# Designing a nanobody against monotreme interleukin-1

The target is interleukin-1 from a monotreme, one of the egg-laying mammals; the sequence shown may be a single domain of it. The binder is a nanobody, whose three loops, CDR1 to CDR3, usually do most of the gripping. Residues are numbered sequentially along each chain shown.

Target sequence: MSAQVQKSPLDTDSQGHKQYAESAPNGTLCDTANKYWMLVDKTVVAVPKSSNTNPDIFTLMPNRDPTAVEKGKPVYIGIQNKDLCLCCEDSGGQPVLQVKDKKIMDLYHNGDKSNCFRFYQNKSGSDTHSFESVAHPGWFICTSPHTEEPVSLTDKRGETHFTDFCFELK

Starting nanobody: EVQLVESGGGLVQPGGSLRLSCAASGGSSITGLMGWFRQAPGKEREFVAAIDTRSGYTAYADSVKGRFTISADNSKNTAYLQMNSLKPEDTAVYYCAKVWLPNRKDWGQGTLVTVSS

Backbone model:
């Protein structure tokens, strides 16, 4: 299912206040092997769903002034009801996925000059999407076939790791 | 660094079968994510199959699904690639790898598979 419950970019609320935050889509994210994203100690990991496992809810917040690009719609990815967002940072010459203390509404109102919090969301299958780093083109959010591994980044799609995710609205 | 040795390559006719082995040595282990890749002459190395030896999860490239089977024997510290219904397009040097991260692999030295009449 598409998570395109989006505030209009043409909505000109000059205060940028939270009258649009509650319409931002919230849902679970899972890979094509049915592993769900879950926050554990400031790290997002992918785990199989079980009766004792409650996946975390993520917010896919559209950017207010997205560059209209052929690469897709940029979004910020936050963890619902927490001041935490996913960020792509360069570490030792390679991008790494990090969870940062950051209010998603601050990103929504003020933007992100570094682009490290921005991901292109594109349809990758009938019910799946990919998330490509805006700051590091060619690098996609991915999960390992091994359970309980951190959600990470790769420039090698279609190999050992999954880059297609189902977003289920909640 | 993981030390991996591939074996089992050779010359086979179209429609034939081969079984490749990937033995870990020198204190190394196949525990975790293991993969097979191949490189045909003049082409880039491409993914063939992967196994998570802890869970038994497997994945295959579309070009080999239904024909190739990856497996592992943890007691022998060895991963295998059973290749059936071989085609000339399967001709390549086959490499096994320990996959630590998508972009960090420890490679074996490769074994040549030639499918030709």

Every structure here is a computer prediction, and the binding outcomes are scored from those predictions, not measured at the bench. The starting design has no reliable predicted position on the target, so we cannot say which of its residues touch what. It is the first template; a mutant replaces it only if predicted to bind better.

## Asp52 to Gln and Arg54 to Ser

Both mutations sit in the binder's CDR2, and both remove a charge. If Asp52 becomes Gln and Arg54 becomes Ser, the binder is predicted to bind the target worse. Neither template nor mutant has a trustworthy pose, so no contact explains the result, and the two mutations cannot be separated. The template stays.

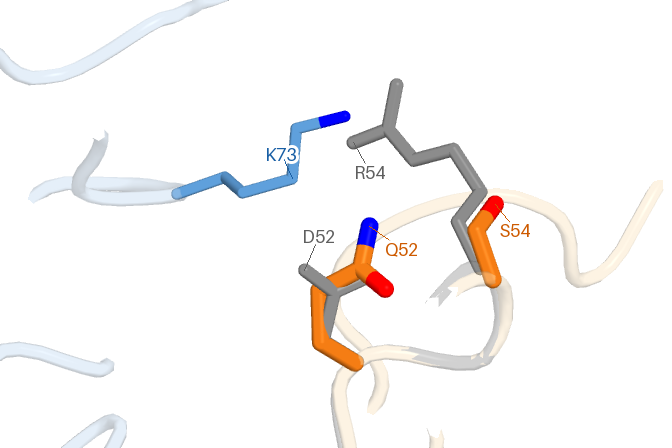
Asp52 to Gln and Arg54 to Ser, with the old binder laid onto the new pose: old side chains gray, new ones orange, target residue Lys73 blue. Dashes in these pictures mark polar contacts in a single prediction; the text follows the consensus of the predictions, so the two can differ.

## Asn103 to Val

This mutation, in the binder's CDR3, trades a polar side chain for a greasy one of similar size. For this binder, Asn103 to Val is predicted to hinder binding. The interface is still undefined on both sides of the change, so the cause stays open. The template is unchanged.

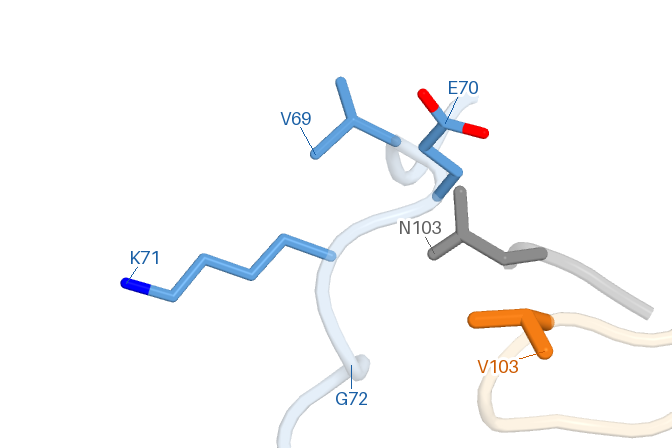
Asn103 to Val, with the old binder laid onto the new pose, near target residues Val69, Glu70, Lys71 and Gly72.

## Leu33 to Met

Position 33 lies in the binder's CDR1. Methionine is as hydrophobic in character as leucine, but longer and more flexible. What Leu33 to Met produces, where the target is concerned, is weaker predicted binding. Again there is no dependable pose before or after, and so no contact to credit or blame. We keep the template.

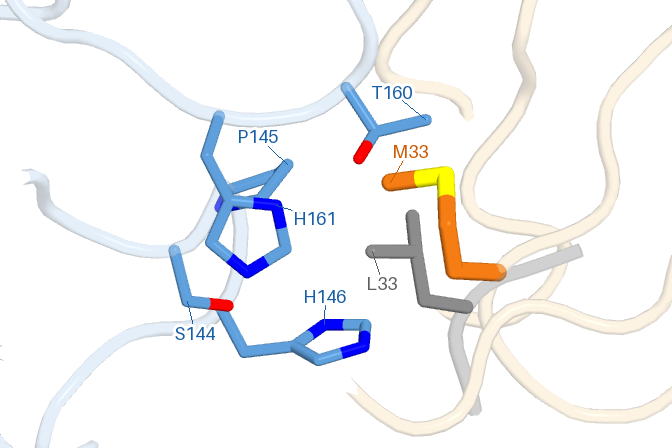
Leu33 to Met, near target residues Ser144, Pro145, His146, Thr160 and His161.

## Asp52 to Asn

This mutant returns to CDR2 with a single mutation that keeps the side chain's size but removes its negative charge. If Asp52 becomes Asn, the binder is expected to bind the target worse. The charge may matter, but with no settled interface in either model, that is only a guess. The template stands.

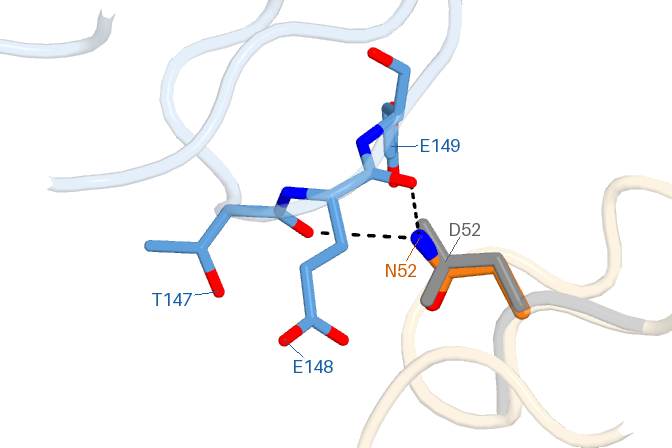
Asp52 to Asn, with the old binder laid onto the new pose, near target residues Thr147, Glu148 and Glu149.

## Asp52 to Ile and Tyr57 to Val

Two CDR2 residues change together: an acid becomes a branched hydrophobic, and a large aromatic becomes a small aliphatic. For this binder, the pair is predicted to hinder binding. Neither model shows a reliable contact at these positions, and the pair cannot be split into separate effects. The template remains.

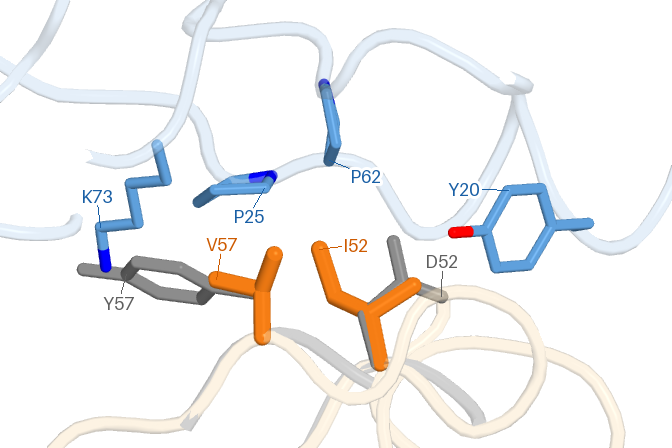
Asp52 to Ile and Tyr57 to Val, with the old binder laid onto the new pose, near target residues Tyr20, Pro25, Pro62 and Lys73.

## Leu101 to Gly

In the middle of the binder's CDR3, this mutation strips away a whole hydrophobic side chain. What Leu101 to Gly produces, where the target is concerned, is far tighter predicted binding. Leu101 has no defined contact beforehand; Gly101 now sits at the edge of the target's His161. So slight a touch does not explain so large a gain. Perhaps the smaller residue lets the loop fit more closely. This mutant becomes the template.

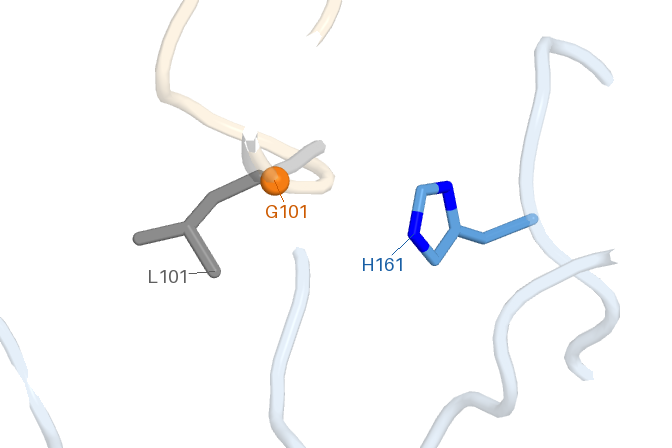
Leu101 to Gly, near target residue His161.

## Arg54 to Ser and Lys105 to Arg

One mutation shortens a CDR2 side chain and removes its charge; the other, in CDR3, swaps one positive residue for another. If both are made, the binder is predicted to bind the target better. Arg54 has no steady contact in the template, whereas Ser54 hydrogen-bonds to the target's His146. Arg105 keeps the salt bridge that Lys105 makes with the target's Glu159. The new hydrogen bond may contribute, but the pair is untested separately here. Both mutations carry forward.

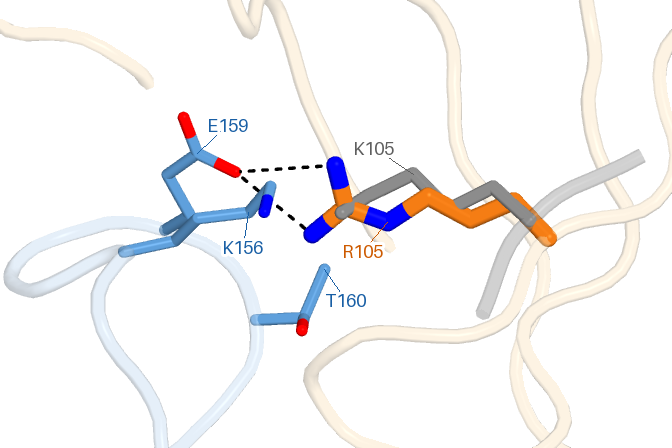
Lys105 to Arg, near target residues Lys156, Glu159 and Thr160.

## Leu33 to Phe

Back in CDR1, this mutation puts a bulky aromatic ring in place of leucine. For this binder, Leu33 to Phe is predicted to hinder binding. Leu33 packs against the target's Pro145; Phe33 reaches Pro145, His146 and Thr160. Yet elsewhere the binder's Phe47 loses its packing on Thr160, and Pro102 loses its packing on Thr154. The larger ring may gain its contacts at its neighbors' expense. The template is kept.

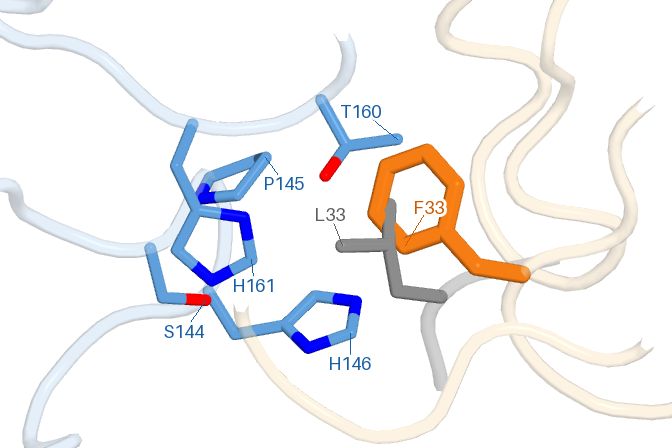
Leu33 to Phe, near target residues Ser144, Pro145, His146, Thr160 and His161.

## Leu33 to Met and Asn103 to Val

This mutant combines a CDR1 mutation with a CDR3 mutation, each tried earlier on the starting design. What the pair produces, where the target is concerned, is tighter predicted binding. Met33 keeps Leu33's packing on Pro145 and adds Thr160. Val103 keeps Asn103's packing on Trp139 but loses its hydrogen bond to Thr154, while the backbone of Pro102 gains one to that same residue. Tyr57 also gains a hydrogen bond to the backbone of Thr160. The packing of Phe47 on Thr160 and of Pro102 on Thr154 disappears, so the interface rearranges rather than simply growing. Methionine's length may help it reach Thr160. The pair enters the template together.

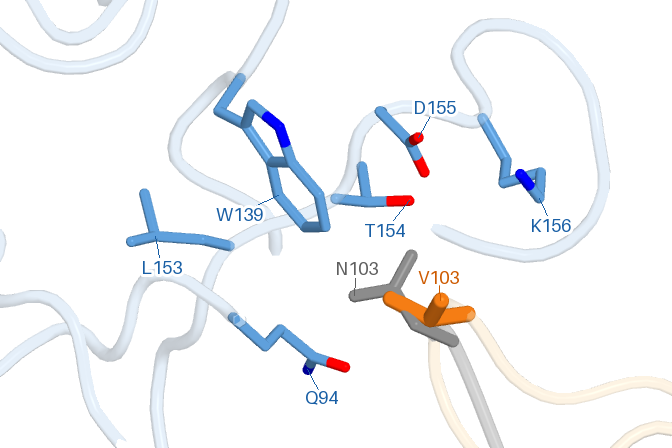
Asn103 to Val, near target residues Gln94, Trp139, Leu153, Thr154, Asp155 and Lys156.

## Gly101 to Arg and Pro102 to Lys

Two neighboring CDR3 residues become long and positively charged. If both mutations are made, the binder is predicted to bind the target far worse. In the template, Gly101 lightly touches Thr160 and His161, while Pro102 packs on Cys142 and His161 and hydrogen-bonds to Thr154 through its backbone. The mutant has no dependable pose, so these contacts can no longer be counted on. Two bulky charges may suit this close-packed spot poorly. The template stays.

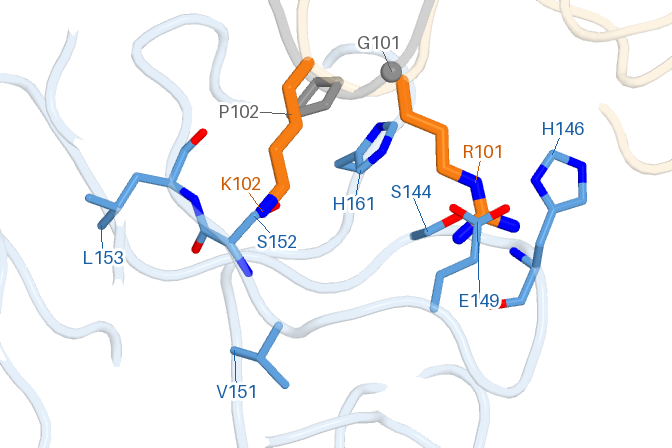
Gly101 to Arg and Pro102 to Lys, laid onto the earlier pose, near target residues including Cys-free neighbors Ser144, His146, Glu149, Val151, Ser152, Leu153 and His161.

## Tyr57 to Glu and Ala59 to Ile

In CDR2, an aromatic residue becomes an acid and a small residue becomes a larger hydrophobic one. For this binder, the pair is predicted to hinder binding severely. Tyr57 packs on Pro145 and Phe162 and hydrogen-bonds to the backbone of Thr160; Ala59 just grazes Glu159. No reliable contacts remain in the mutant. Glutamate lacks the aromatic ring that packs here, though Ile59 may share the blame. The template is retained.

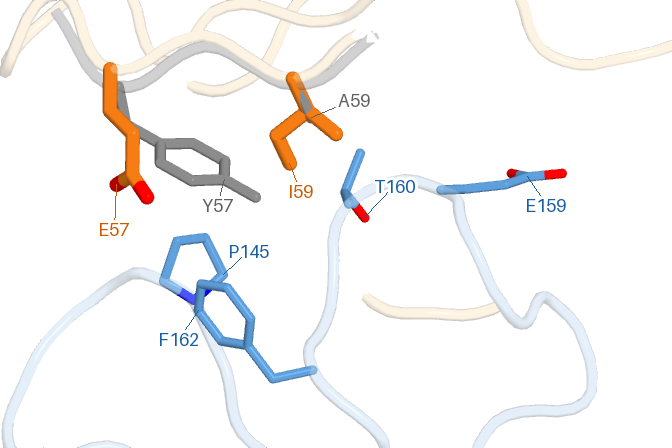
Tyr57 to Glu and Ala59 to Ile, laid onto the earlier pose, near target residues Pro145, Glu159, Thr160 and Phe162.

## Met33 to Tyr and Ala50 to His

Both mutations, one in CDR1 and one in CDR2, install larger, ring-bearing side chains. What they produce, where the target is concerned, is far weaker predicted binding. Met33 packs on Pro145 and Thr160, and Ala50 makes a marginal contact with Thr160; the mutant's pose is too uncertain to show either. Added bulk at two places near Thr160 may be too much, but the mutations are not separated. The template holds.

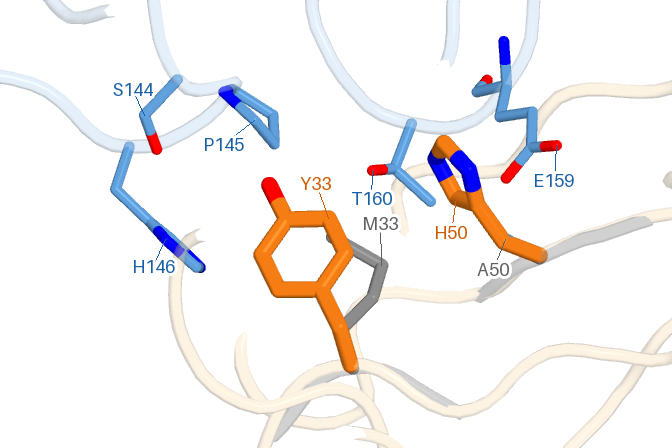
Met33 to Tyr and Ala50 to His, laid onto the earlier pose, near target residues Ser144, Pro145, His146, Glu159 and Thr160.

## Met33 to Gln and Arg105 to Gln

Here a hydrophobic CDR1 residue and a charged CDR3 residue both become neutral, polar glutamine. If both mutations are made, the binder is expected to bind the target far worse. The template's Met33 packs on Pro145 and Thr160, and its Arg105 forms a salt bridge with Glu159. Uncharged glutamine cannot form that salt bridge, which may be part of the loss; the mutant has no clear pose to show more. The template survives.

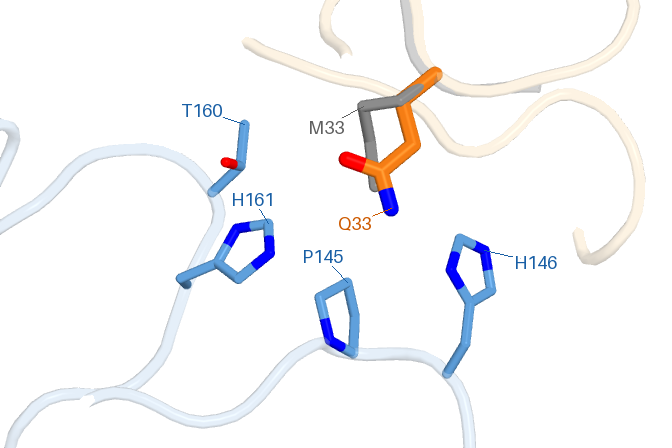
Met33 to Gln, laid onto the earlier pose, near target residues Pro145, His146, Thr160 and His161.

## Met33 to Ser and Val103 to Asn

A CDR1 methionine becomes a small polar serine, and CDR3 position 103 returns to its original asparagine. For this binder, the pair is predicted to hinder binding severely. Met33's packing on Pro145 and Thr160, and Val103's on Trp139, have no dependable counterpart in the mutant. Serine is probably too short to replace methionine's packing, but the share owed to Asn103 is unknown. The template is unchanged.

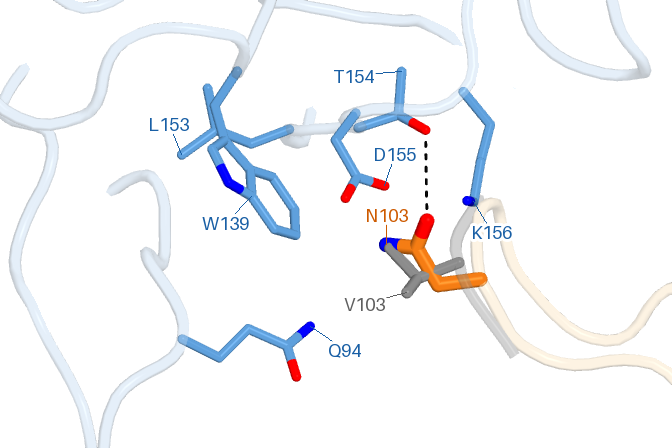
Val103 to Asn, near target residues Gln94, Trp139, Leu153, Thr154, Asp155 and Lys156.

## Asp52 to Ser and Tyr57 to Phe

In CDR2, one mutation removes an acid, and the other removes only tyrosine's hydroxyl group, leaving the ring. What the pair produces, where the target is concerned, is far weaker predicted binding. Asp52 packs on and hydrogen-bonds to His146; Tyr57 packs on Pro145 and Phe162 and hydrogen-bonds to the backbone of Thr160. The mutant has no trustworthy pose. Phenylalanine cannot make tyrosine's side-chain hydrogen bond, a plausible part of the loss. The template stays.

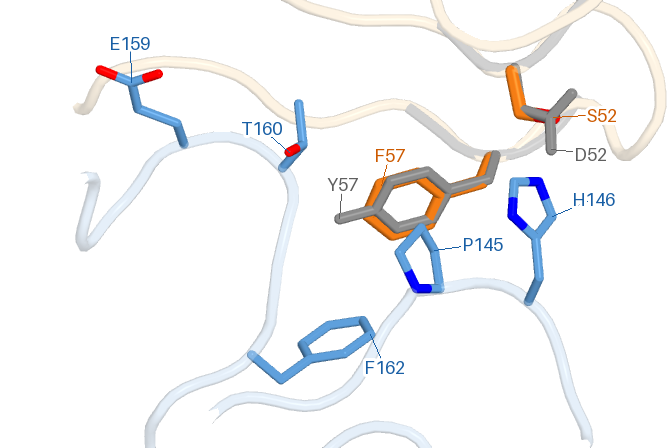
Asp52 to Ser and Tyr57 to Phe, laid onto the earlier pose, near target residues Pro145, His146, Glu159, Thr160 and Phe162.

## Tyr57 to Phe and Pro102 to Trp

This mutant pairs the same CDR2 hydroxyl removal with a much larger aromatic in CDR3. If both mutations are made, the binder is predicted to bind the target far worse. Tyr57's contacts with Pro145, Phe162 and Thr160 are again in doubt, as are Pro102's with Cys142, His161 and Thr154. Tryptophan's bulk may not fit where compact proline does, but neither mutation is isolated. The template stands.

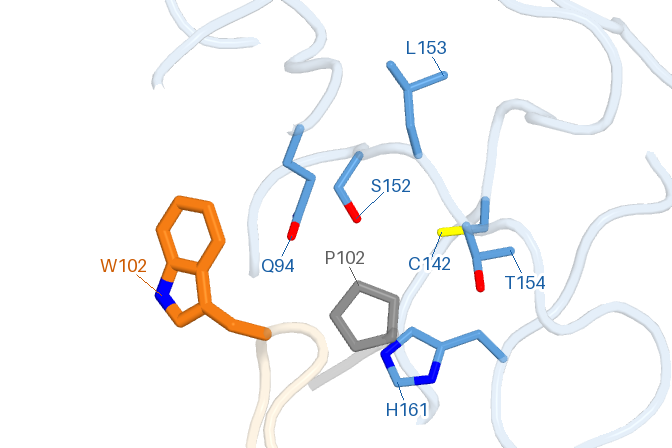
Pro102 to Trp, laid onto the earlier pose, near target residues Gln94, Cys142, Ser152, Leu153, Thr154 and His161.

## The final design

The best design is the template that gained Met33 and Val103, which also carries Ser54, Gly101 and Arg105. It is predicted to bind far better than the starting design, with moderate confidence in its interface.

Final nanobody: EVQLVESGGGLVQPGGSLRLSCAASGGSSITGMMGWFRQAPGKEREFVAAIDTSSGYTAYADSVKGRFTISADNSKNTAYLQMNSLKPEDTAVYYCAKVWGPVRRDWGQGTLVTVSS

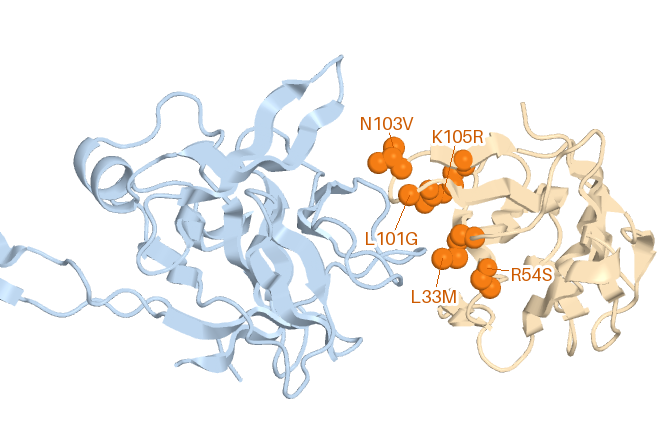
The whole final complex, with the target pale blue, the binder pale orange, and side chains that differ from the start as orange spheres.

## What this target wants from a binder

The predictions favor a binder that covers the target's surface around Trp139, Pro145, His146 and Glu159 to His161. At position 33, they favor a flexible hydrophobic: Met33 packs on Pro145 and Thr160, Phe alone does worse, and Tyr, Gln and Ser all fail in company with other mutations. At 57, tyrosine offers both a ring and a hydrogen bond; every replacement does worse, though always alongside another change. At 52, aspartate is favored for His146, and even Asn alone does worse, albeit before the pose is defined.

In CDR3, small Gly101 has the clearest support, since its mutation alone brings a large gain. Compact Pro102 seems preferable to Lys or Trp, and a positive charge at 105 suits Glu159. Val103 packs on Trp139, but its value appears to depend on context: it does worse alone on the starting design and better alongside Met33. Ser54 is similarly uncertain, having appeared in both a losing and a winning pair.

What to avoid, then, is bulk or added charge at 101 and 102, loss of charge at 52 or 105, and polar replacements at 33. Because many of these mutations were made in pairs, single changes would be the most informative next test.